Biochemist: One glutamate, on a helix of a DNA-binding MarR family transcriptional regulator from Pseudomonadota, sits cradled by the backbone of a nanobody loop. The regulator is the target, with this sequence: MTETVQRARESELVLSEFVPFRLSVLSNTVSEGIAAQYRERFGLTIPQWRVIAVLGQSPDLAAKAIAARTAMDKVAVSRAVAGLLEAGRIERRVSPADGRSSRLSLTEAGRAIYDEVAVIARSYEAELLSVLSGKEREVLNRMLDRLAKQASPSGLW

The nanobody binder starts as: QVQLVESGGGLVQAGGSLRLSCAASRRTDNVFLMAWFRQAPGKEREFVAKIGLFIGTTTYGDSVKGRFTISRDKGKNTVYLQMDSLKPEDTAVYYCAALAERGEGISPEEYDYWGQGTQVTVSS

Structure prediction before any mutation:
Amino acid sequence: MTETVQRARESELVLSEFVPFRLSVLSNTVSEGIAAQYRERFGLTIPQWRVIAVLGQSPDLAAKAIAARTAMDKVAVSRAVAGLLEAGRIERRVSPADGRSSRLSLTEAGRAIYDEVAVIARSYEAELLSVLSGKEREVLNRMLDRLAKQASPSGLW
Amino acid sequence: QVQLVESGGGLVQAGGSLRLSCAASRRTDNVFLMAWFRQAPGKEREFVAKIGLFIGTTTYGDSVKGRFTISRDKGKNTVYLQMDSLKPEDTAVYYCAALAERGEGISPEEYDYWGQGTQVTVSS
């Protein structure tokens, strides 16, 4: 492609230079790279791991809270939760204060999986970030924080 | 604990090649980098090469780029250092190291586990 042809198509969306697309591809690449380490070993899907990860950080959550924190659609959350309940990796109890909603938490089996996969996930992250200096990591974190606030200033996401 | 055992050292003439191996114990889930360092008499340990155990990213010290290649076995806890075009200044004890927490992996102080070392001697 010549410079003249490139200039004539300046209105075109060039995905390889489009920051949101670059972030999406990186996120998907990392998610799959981590999943390659746990999928067969634990019989986990990526959506199931995301549910386990959120519950490992914050127990006793309603399904709506899980969907919000994972940025997953309701159907994907429902399928993941059903599979985890069937496998005995999470448990559900009815809230005494609100009998209309149930709360989800990790079982002992789910906690054991969380602990093992969290090590894998952190180790994968450590390798990914090892190409960056400590200062570069600080700058990256600040940029991610600023972009996240700009994209969702009210925390709607 | 992770235990590291190096092998493959020896005496070789300048221009020759050697391949070092480092076998790690089966407990490596939290280890994310393995590396080779070397120490010549009277000198500090020098970074030679590192490899990531999840992605496979490699990095080389300036003095060995283009001559040394670090690699790993799939499904095994073994890392290799192929050393080609060896020079007398490559003579040193070569150490395998593993990093289990975080860090860039260039400084010896970052590494949690060390092998006993294997001698490489390159004659003129």
């Amino acid at each position: 492609m010549t410079e003249t042809v490139q200039r004539a198509r300046e209105s075109e969306l060039v995905l390889s230079e489009f920051v949101p697309f670059r972030l999406s591809v990186l996120s998907n690449t990392v998610s799959e790279g981590i999943a390659a380490q746990y999928r067969e070993r634990f019989g986990l899907t990526i959506p199931q791991w995301r549910v386990i990860a959120v519950l490992g950080q914050s127990p006793d959550l309603a399904a709506k809270a899980i969907a919000a924190r994972t940025a997953m659609d309701k159907v994907a959350v429902s399928r993941a939760v059903a599979g985890l309940l069937e496998a005995g990796r999470i448990e559900r109890r009815v809230s005494p204060a609100d009998g209309r909603s149930s709360r989800l938490s990790l079982t002992e089996a789910g906690r054991a999986i969380y602990d093992e996969v969290a090590v894998i996930a952190r180790s994968y992250e450590a390798e990914l970030l090892s190409v960056l200096s400590g200062k570069e990591r600080e700058v990256l974190n600040r940029m991610l924080d600023r972009l996240a606030k700009q994209a969702s200033p009210s925390g709607l996401w | 604990q992770v235990q590291l055992v190096e092998s493959g050292g020896g005496l070789v003439q300048a221009g020759g090649s050697l391949r070092l191996s480092c076998a790690a114990s089966r407990r490596t889930d939290n280890v994310f980098l393995m590396a080779w360092f070397r120490q010549a008499p009277g000198k500090e340990r020098e970074f030679v090469a590192k490899i990531g155990l999840f992605i496979g990213t490699t990095t080389y010290g300036d003095s060995v780029k283009g001559r040394f290649t670090i690699s790993r076995d799939k499904g095994k806890n073994t890392v290799y250092l192929q050393m080609d075009s060896l020079k007398p200044e490559d003579t040193a004890v070569y150490y395998c190291a593993a990093l289990a927490e975080r860090g860039e992996g260039i400084s010896p102080e970052e590494y949690d586990y060390w092998g006993q070392g294997t001698q490489v001697t390159v004659s003129s």

How do they meet?

Structural biologist: Every structure and binding effect here is computed, with no experiment behind it. Numbering runs sequentially along each chain, without an antibody scheme. That glutamate is the target's Glu127, hydrogen-bonded to the backbone of the binder's CDR2 from Leu53 through Thr57. In that loop, Phe54 and Ile55 lie against the target's Tyr124 and its neighbours. In CDR1, Phe32 rests on the same helix, Asp29 forms a salt bridge with the target's Arg41, and Asp29 and Asn30 make backbone hydrogen bonds with the target's Ser123. Each variant is a swap in the best binder so far, the reference.

Biochemist: Does arginine in place of Phe54 improve complementarity at the interface?

Structural biologist: No, predicted binding worsens. Phenylalanine lies against the target's Gln37, Ser123 and Tyr124. Arginine hydrogen-bonds to Gln37 and Ser123 and reaches Ile120, while the binder's Asn30 loses its bond. The new polar contacts apparently do not repay replacing an aromatic ring with a flexible, charged chain.

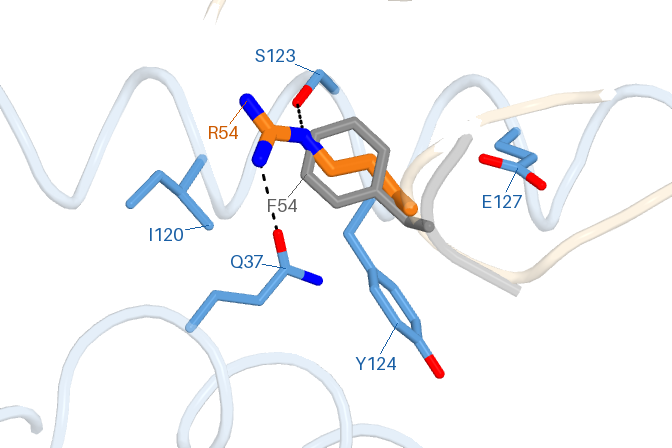
Arginine (orange) in place of Phe54 (gray), with the target's Gln37, Ile120, Ser123, Tyr124 and Glu127 in blue. Here and below, any dashes link polar atoms that lie close in one sampled model; the text goes by what most predictions agree on, which may be fewer bonds.

Biochemist: Is proline in place of Gly52, in CDR2, an upgrade?

Structural biologist: No, a large predicted downgrade. Glycine only grazes the target's Glu127, but directly precedes the stretch that cradles it. The variant cannot be placed reliably, so I can only infer that proline's rigid ring distorts the loop.

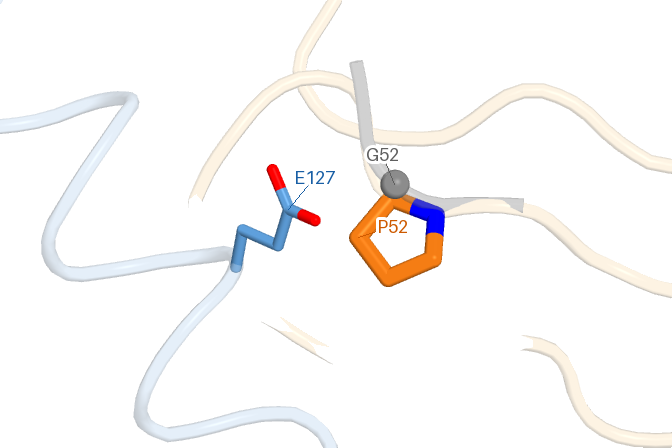
Proline in place of Gly52, overlaid on the earlier pose beside the target's Glu127.

Biochemist: Does binding rise with isoleucine in place of Thr57?

Structural biologist: No, it is predicted to fall steeply. Threonine's backbone bonds to the target's Glu127, and the variant has no trustworthy pose to compare. A larger, wholly nonpolar side chain may be unwelcome beside that carboxylate.

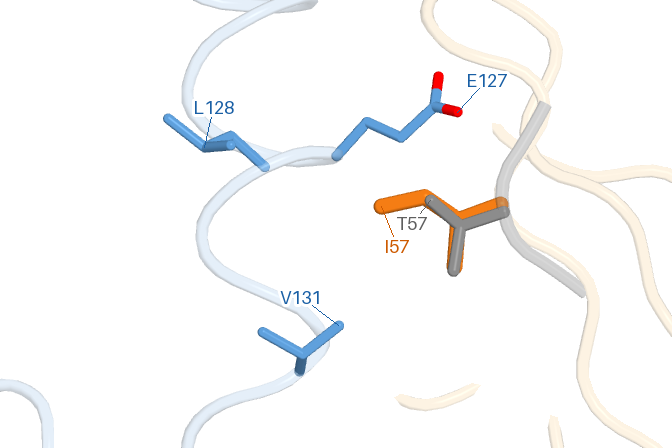
Isoleucine in place of Thr57, with the target's Glu127, Leu128 and Val131.

Biochemist: With serine in place of Gly56, does the variant bind more tightly than the reference?

Structural biologist: No, about as tightly in the prediction. Serine keeps the backbone bond to the target's Glu127, suggesting room for a small side chain. The binder's Asn30 loses its bond at no evident cost. The starting design remains the reference.

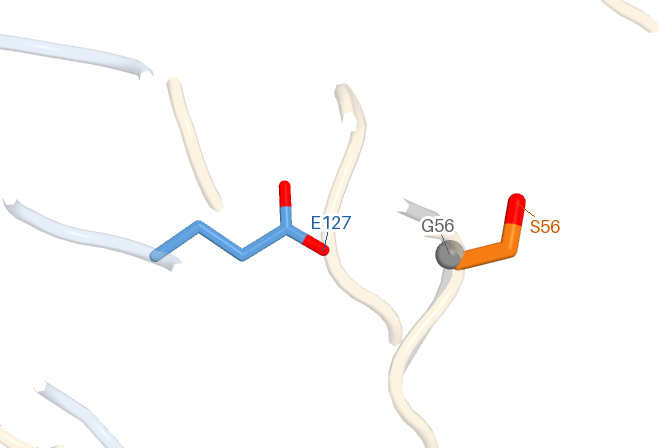
Serine in place of Gly56, with the target's Glu127.

Biochemist: Would the nanobody bind better or worse with lysine in place of Gly52?

Structural biologist: Far worse, by prediction. Where glycine skims the target's Glu127, lysine leaves no dependable pose. Since proline and lysine are so different and both fare badly, the loop probably needs glycine's small size or backbone freedom.

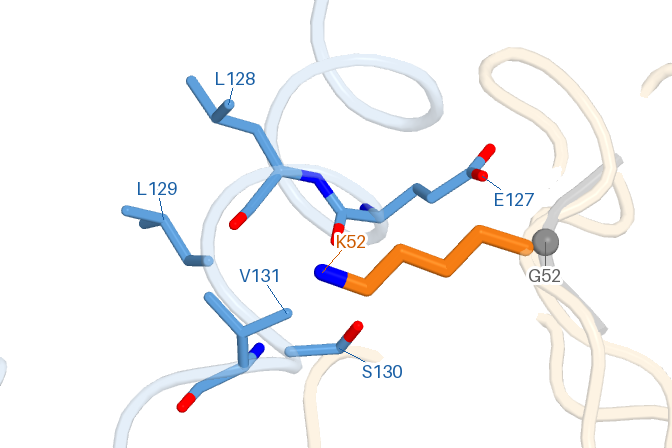
Lysine in place of Gly52, overlaid on the earlier pose with the target's Glu127 through Val131.

Biochemist: If arginine in place of Glu104, in CDR3, were the only difference, would binding remain the same?

Structural biologist: No, it is expected to increase, and this becomes the reference. Glutamate brushes the target's Ser130 and Arg137, whereas arginine lies lightly along Ser130, Val131, Leu132 and Ser133, where the helix gives way to a loop. The binder's Asn30 again loses its bond. Positive charge may suit the exposed carbonyls at a helix end, though such faint contacts make that tentative.

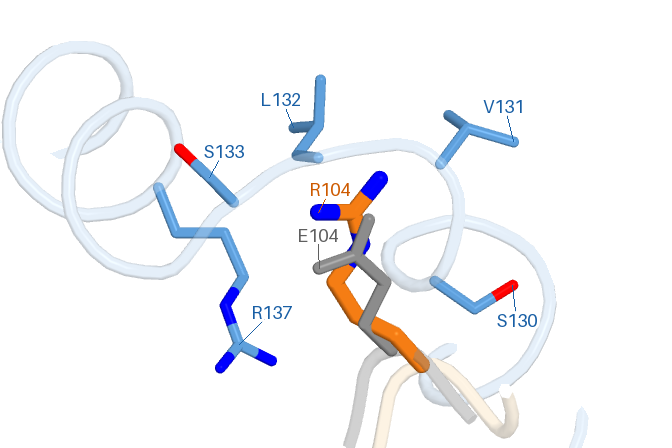
Arginine in place of Glu104, with the target's Ser130 through Ser133 and Arg137.

Biochemist: Does glutamate in place of Arg27, in CDR1, make the surfaces more complementary?

Structural biologist: No, computed binding is essentially unchanged, so arginine stays. It sits near the target's Arg41, a like charge, while glutamate finds no lasting partner. Any repulsion relieved is presumably minor.

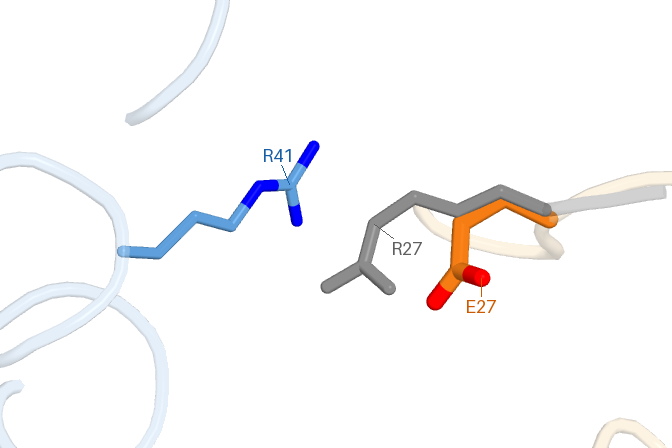
Glutamate in place of Arg27, with the target's Arg41.

Biochemist: Is tyrosine in place of Phe54 an upgrade?

Structural biologist: Yes, a predicted upgrade, carried forward with Arg104. Tyrosine keeps phenylalanine's contacts with the target's Gln37, Ser123 and Tyr124 and the backbone bond to Glu127, and also meets Ile120. The likely benefit is a slightly longer side chain that covers more surface while remaining aromatic.

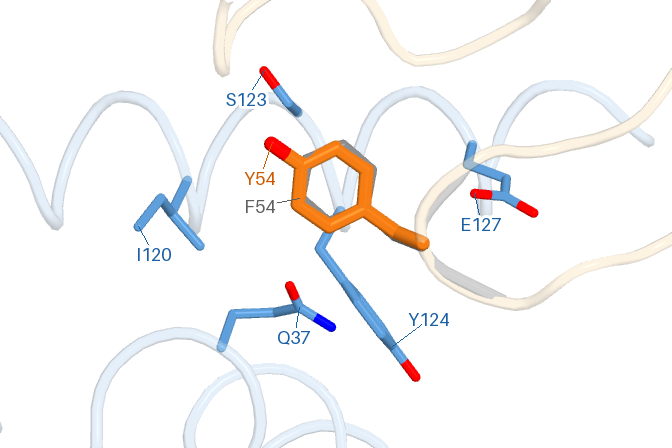
Tyrosine in place of Phe54, with the target's Gln37, Ile120, Ser123, Tyr124 and Glu127.

Biochemist: Tell me whether binding rises with arginine in place of Tyr54.

Structural biologist: No, modelled binding falls sharply. Arginine meets the same target residues and adds hydrogen bonds to Gln37 and Ser123. Elsewhere, the binder's Thr57 gains a bond to the target's Glu127, and its Asp29 leaves the target's Ile120. Again, extra hydrogen bonds seem a poor substitute for the ring.

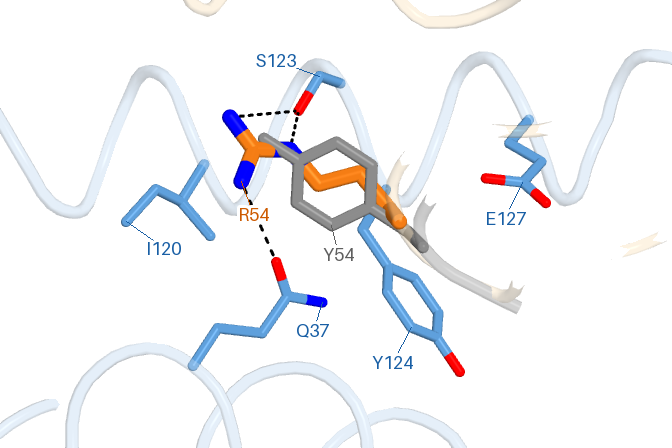
Arginine in place of Tyr54, with the target's Gln37, Ile120, Ser123, Tyr124 and Glu127.

Biochemist: Does aspartate in place of Glu101, in CDR3, give tighter binding than the reference?

Structural biologist: No, it is predicted to be about as tight, and glutamate stays. Either acid only skims the target's Ala126, so shortening the side chain probably changes little.

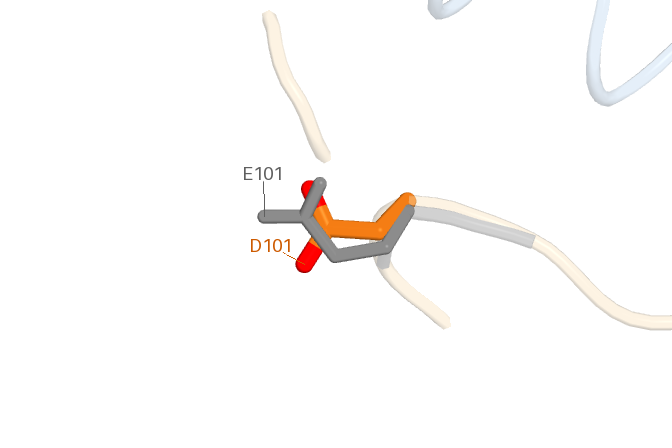
Aspartate in place of Glu101, with no target residue near enough to draw.

Biochemist: Would binding be better or worse with phenylalanine in place of Ile55?

Structural biologist: Worse, the prediction says. Both side chains sit against the target's Tyr124, Glu127 and Leu128. The binder's Tyr54 gains contact with that glutamate, but Gly56 loses its backbone bond to it. The bulkier ring may nudge the loop out of position.

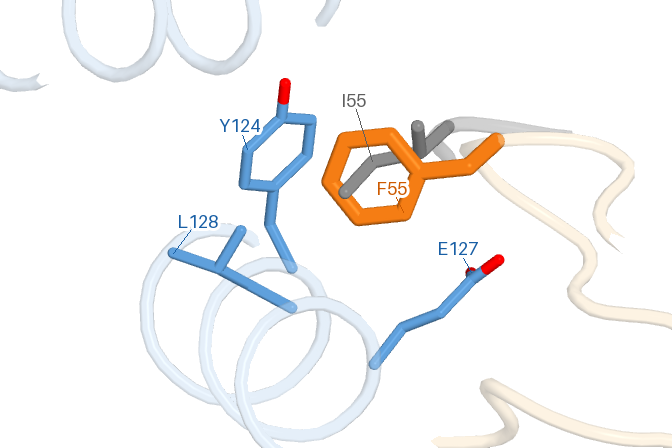
Phenylalanine in place of Ile55, with the target's Tyr124, Glu127 and Leu128.

Biochemist: With only isoleucine in place of Gly103, in CDR3, would binding remain the same?

Structural biologist: No, it is expected to decrease greatly. Glycine grazes the target's Ser130, while isoleucine finds no regular partner. Although the binder's Thr57 gains contacts with the target's Glu127, its Asp29 loses packing against the target's Ile120 and the bond to Ser123, and moves away from Glu116. Changes in other loops suggest that the added bulk shifts the whole nanobody.

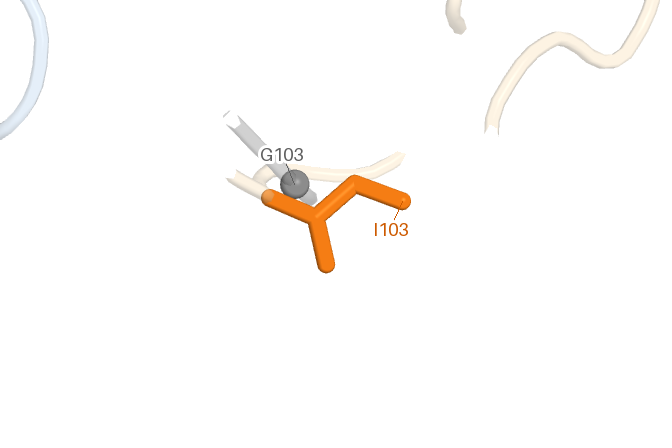
Isoleucine in place of Gly103, with the old binder overlaid on the new pose and no target residue near enough to draw.

Biochemist: Does glutamine in place of Tyr54 improve the fit to the target?

Structural biologist: No, predicted binding worsens greatly. Glutamine keeps contact with the target's Ser123, Tyr124 and Glu127 but gives up Gln37 and Ile120. The binder's Asp29 also loses its salt bridge and its contact with the target's Ile120. Glutamine is neutral, so the shortcoming it shares with arginine is probably the missing ring.

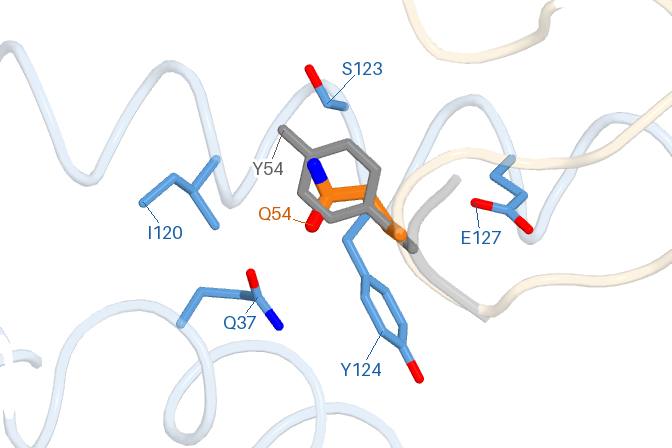
Glutamine in place of Tyr54, with the target's Gln37, Ile120, Ser123, Tyr124 and Glu127.

Biochemist: Is leucine in place of Arg27 an upgrade?

Structural biologist: Yes, a computed upgrade, and it joins the reference. Neither side chain touches the target consistently in this comparison, so the contacts do not explain it. Nor does removing positive charge alone, since glutamate here brings no gain.

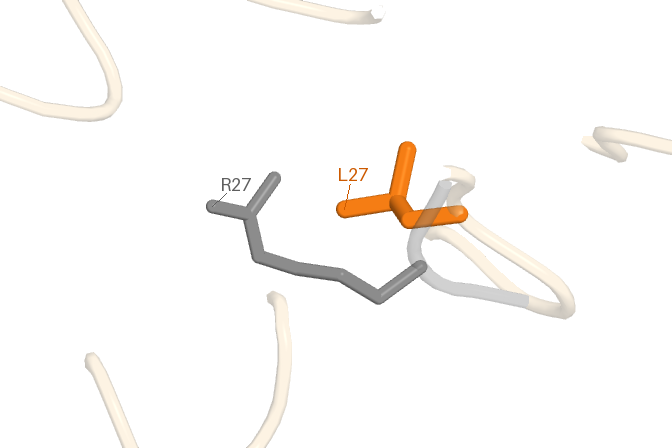
Leucine in place of Arg27, with no target residue near enough to draw.

Biochemist: Does binding rise with serine in place of Thr57?

Structural biologist: No, it stays flat in the prediction, and threonine remains. Serine keeps the backbone bond to the target's Glu127 and adds a side-chain one. Set beside isoleucine's result, this suggests that the position suits a small residue bearing a hydroxyl.

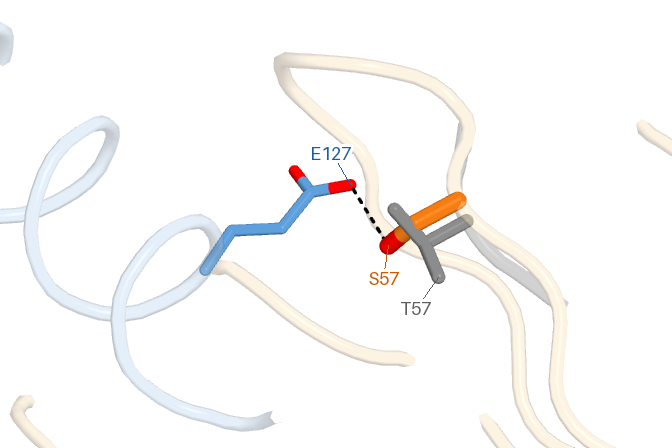
Serine in place of Thr57, with the target's Glu127.

Biochemist: With tyrosine in place of Ile55, does the variant bind more tightly than the reference?

Structural biologist: No, far less tightly, as modelled. Tyrosine keeps isoleucine's contacts and adds a hydrogen bond to the backbone of the target's Tyr124, but the binder's Gly56 and Thr57 both lose their backbone bonds to the target's Glu127. Both aromatic swaps here seem to pry the cradle open, tyrosine more so.

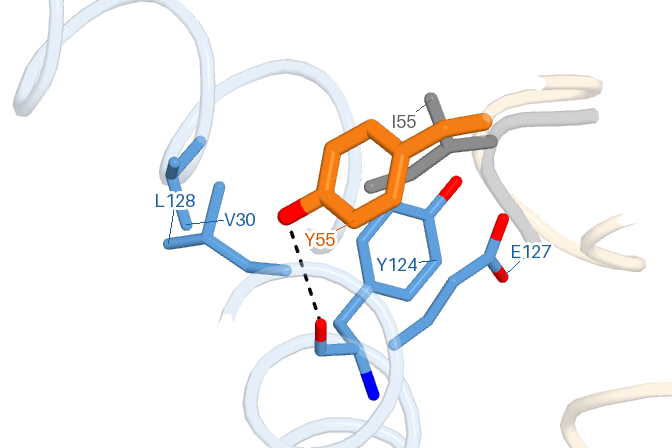
Tyrosine in place of Ile55, with the target's Val30, Tyr124, Glu127 and Leu128.

Biochemist: Would binding be better or worse with asparagine in place of Asp112, in CDR3?

Structural biologist: Neither, it is predicted to be similar, so aspartate stays. Neither residue engages the target in a lasting way, so the charge here probably matters little.

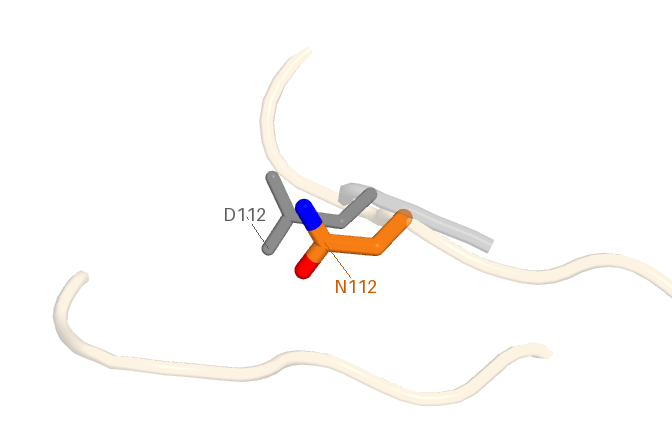
Asparagine in place of Asp112, with no target residue near enough to draw.

Biochemist: If arginine in place of Asn30 were the only difference, would binding remain the same?

Structural biologist: Yes, it is expected to stay about the same, and the swap is not kept. Asparagine lightly touches the target's Val119 and Ser123. Arginine settles against Val119 but approaches the target's Arg122, so repulsion may cancel the added packing.

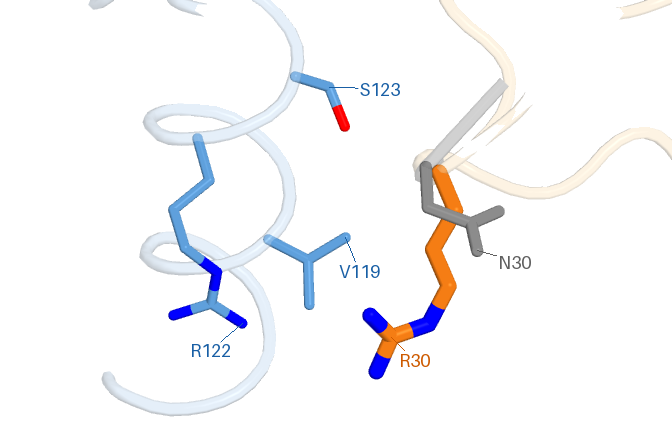
Arginine in place of Asn30, with the target's Val119, Arg122 and Ser123.

Biochemist: Which design comes out best overall?

Structural biologist: The one carrying Leu27, Tyr54 and Arg104. It is predicted to bind far better than the start, with a confidently modelled interface in which Arg104 rests against the target's Leu132. Its sequence is: QVQLVESGGGLVQAGGSLRLSCAASRLTDNVFLMAWFRQAPGKEREFVAKIGLYIGTTTYGDSVKGRFTISRDKGKNTVYLQMDSLKPEDTAVYYCAALAERGRGISPEEYDYWGQGTQVTVSS

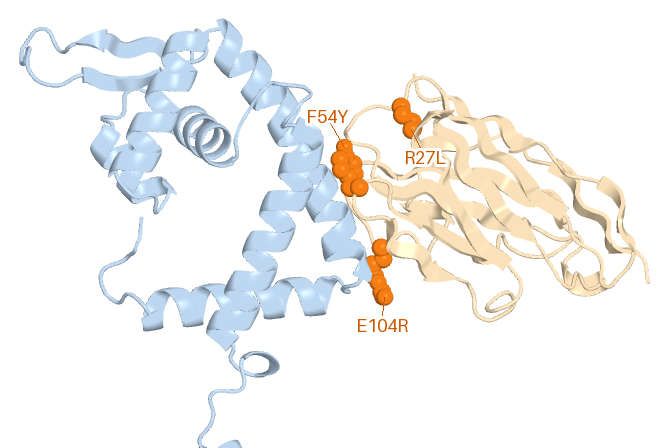
The whole final complex, with the target pale blue, the binder pale orange and the side chains that differ from the start as orange spheres.

Biochemist: What does this target want from a binder?

Structural biologist: The predictions favor a CDR2 backbone wrapped around the target's Glu127, from binder positions 53 through 57. That goes with glycine at 52, an aromatic ring at 54, preferably tyrosine, and isoleucine at 55, followed by glycine or serine at 56 and threonine or serine at 57. The binder's Asp29 supplies a salt bridge and Phe32 supplies packing, though no swap tests either. Arginine is favored at 104, beside the end of the target's helix, and leucine at 27 for reasons that remain unclear.

They disfavor proline or lysine at 52, arginine or glutamine at 54, aromatic rings at 55, and isoleucine at 57 or 103. In these models, a new hydrogen bond does not make up for losing the ring at 54 or loosening the loop's hold on the glutamate.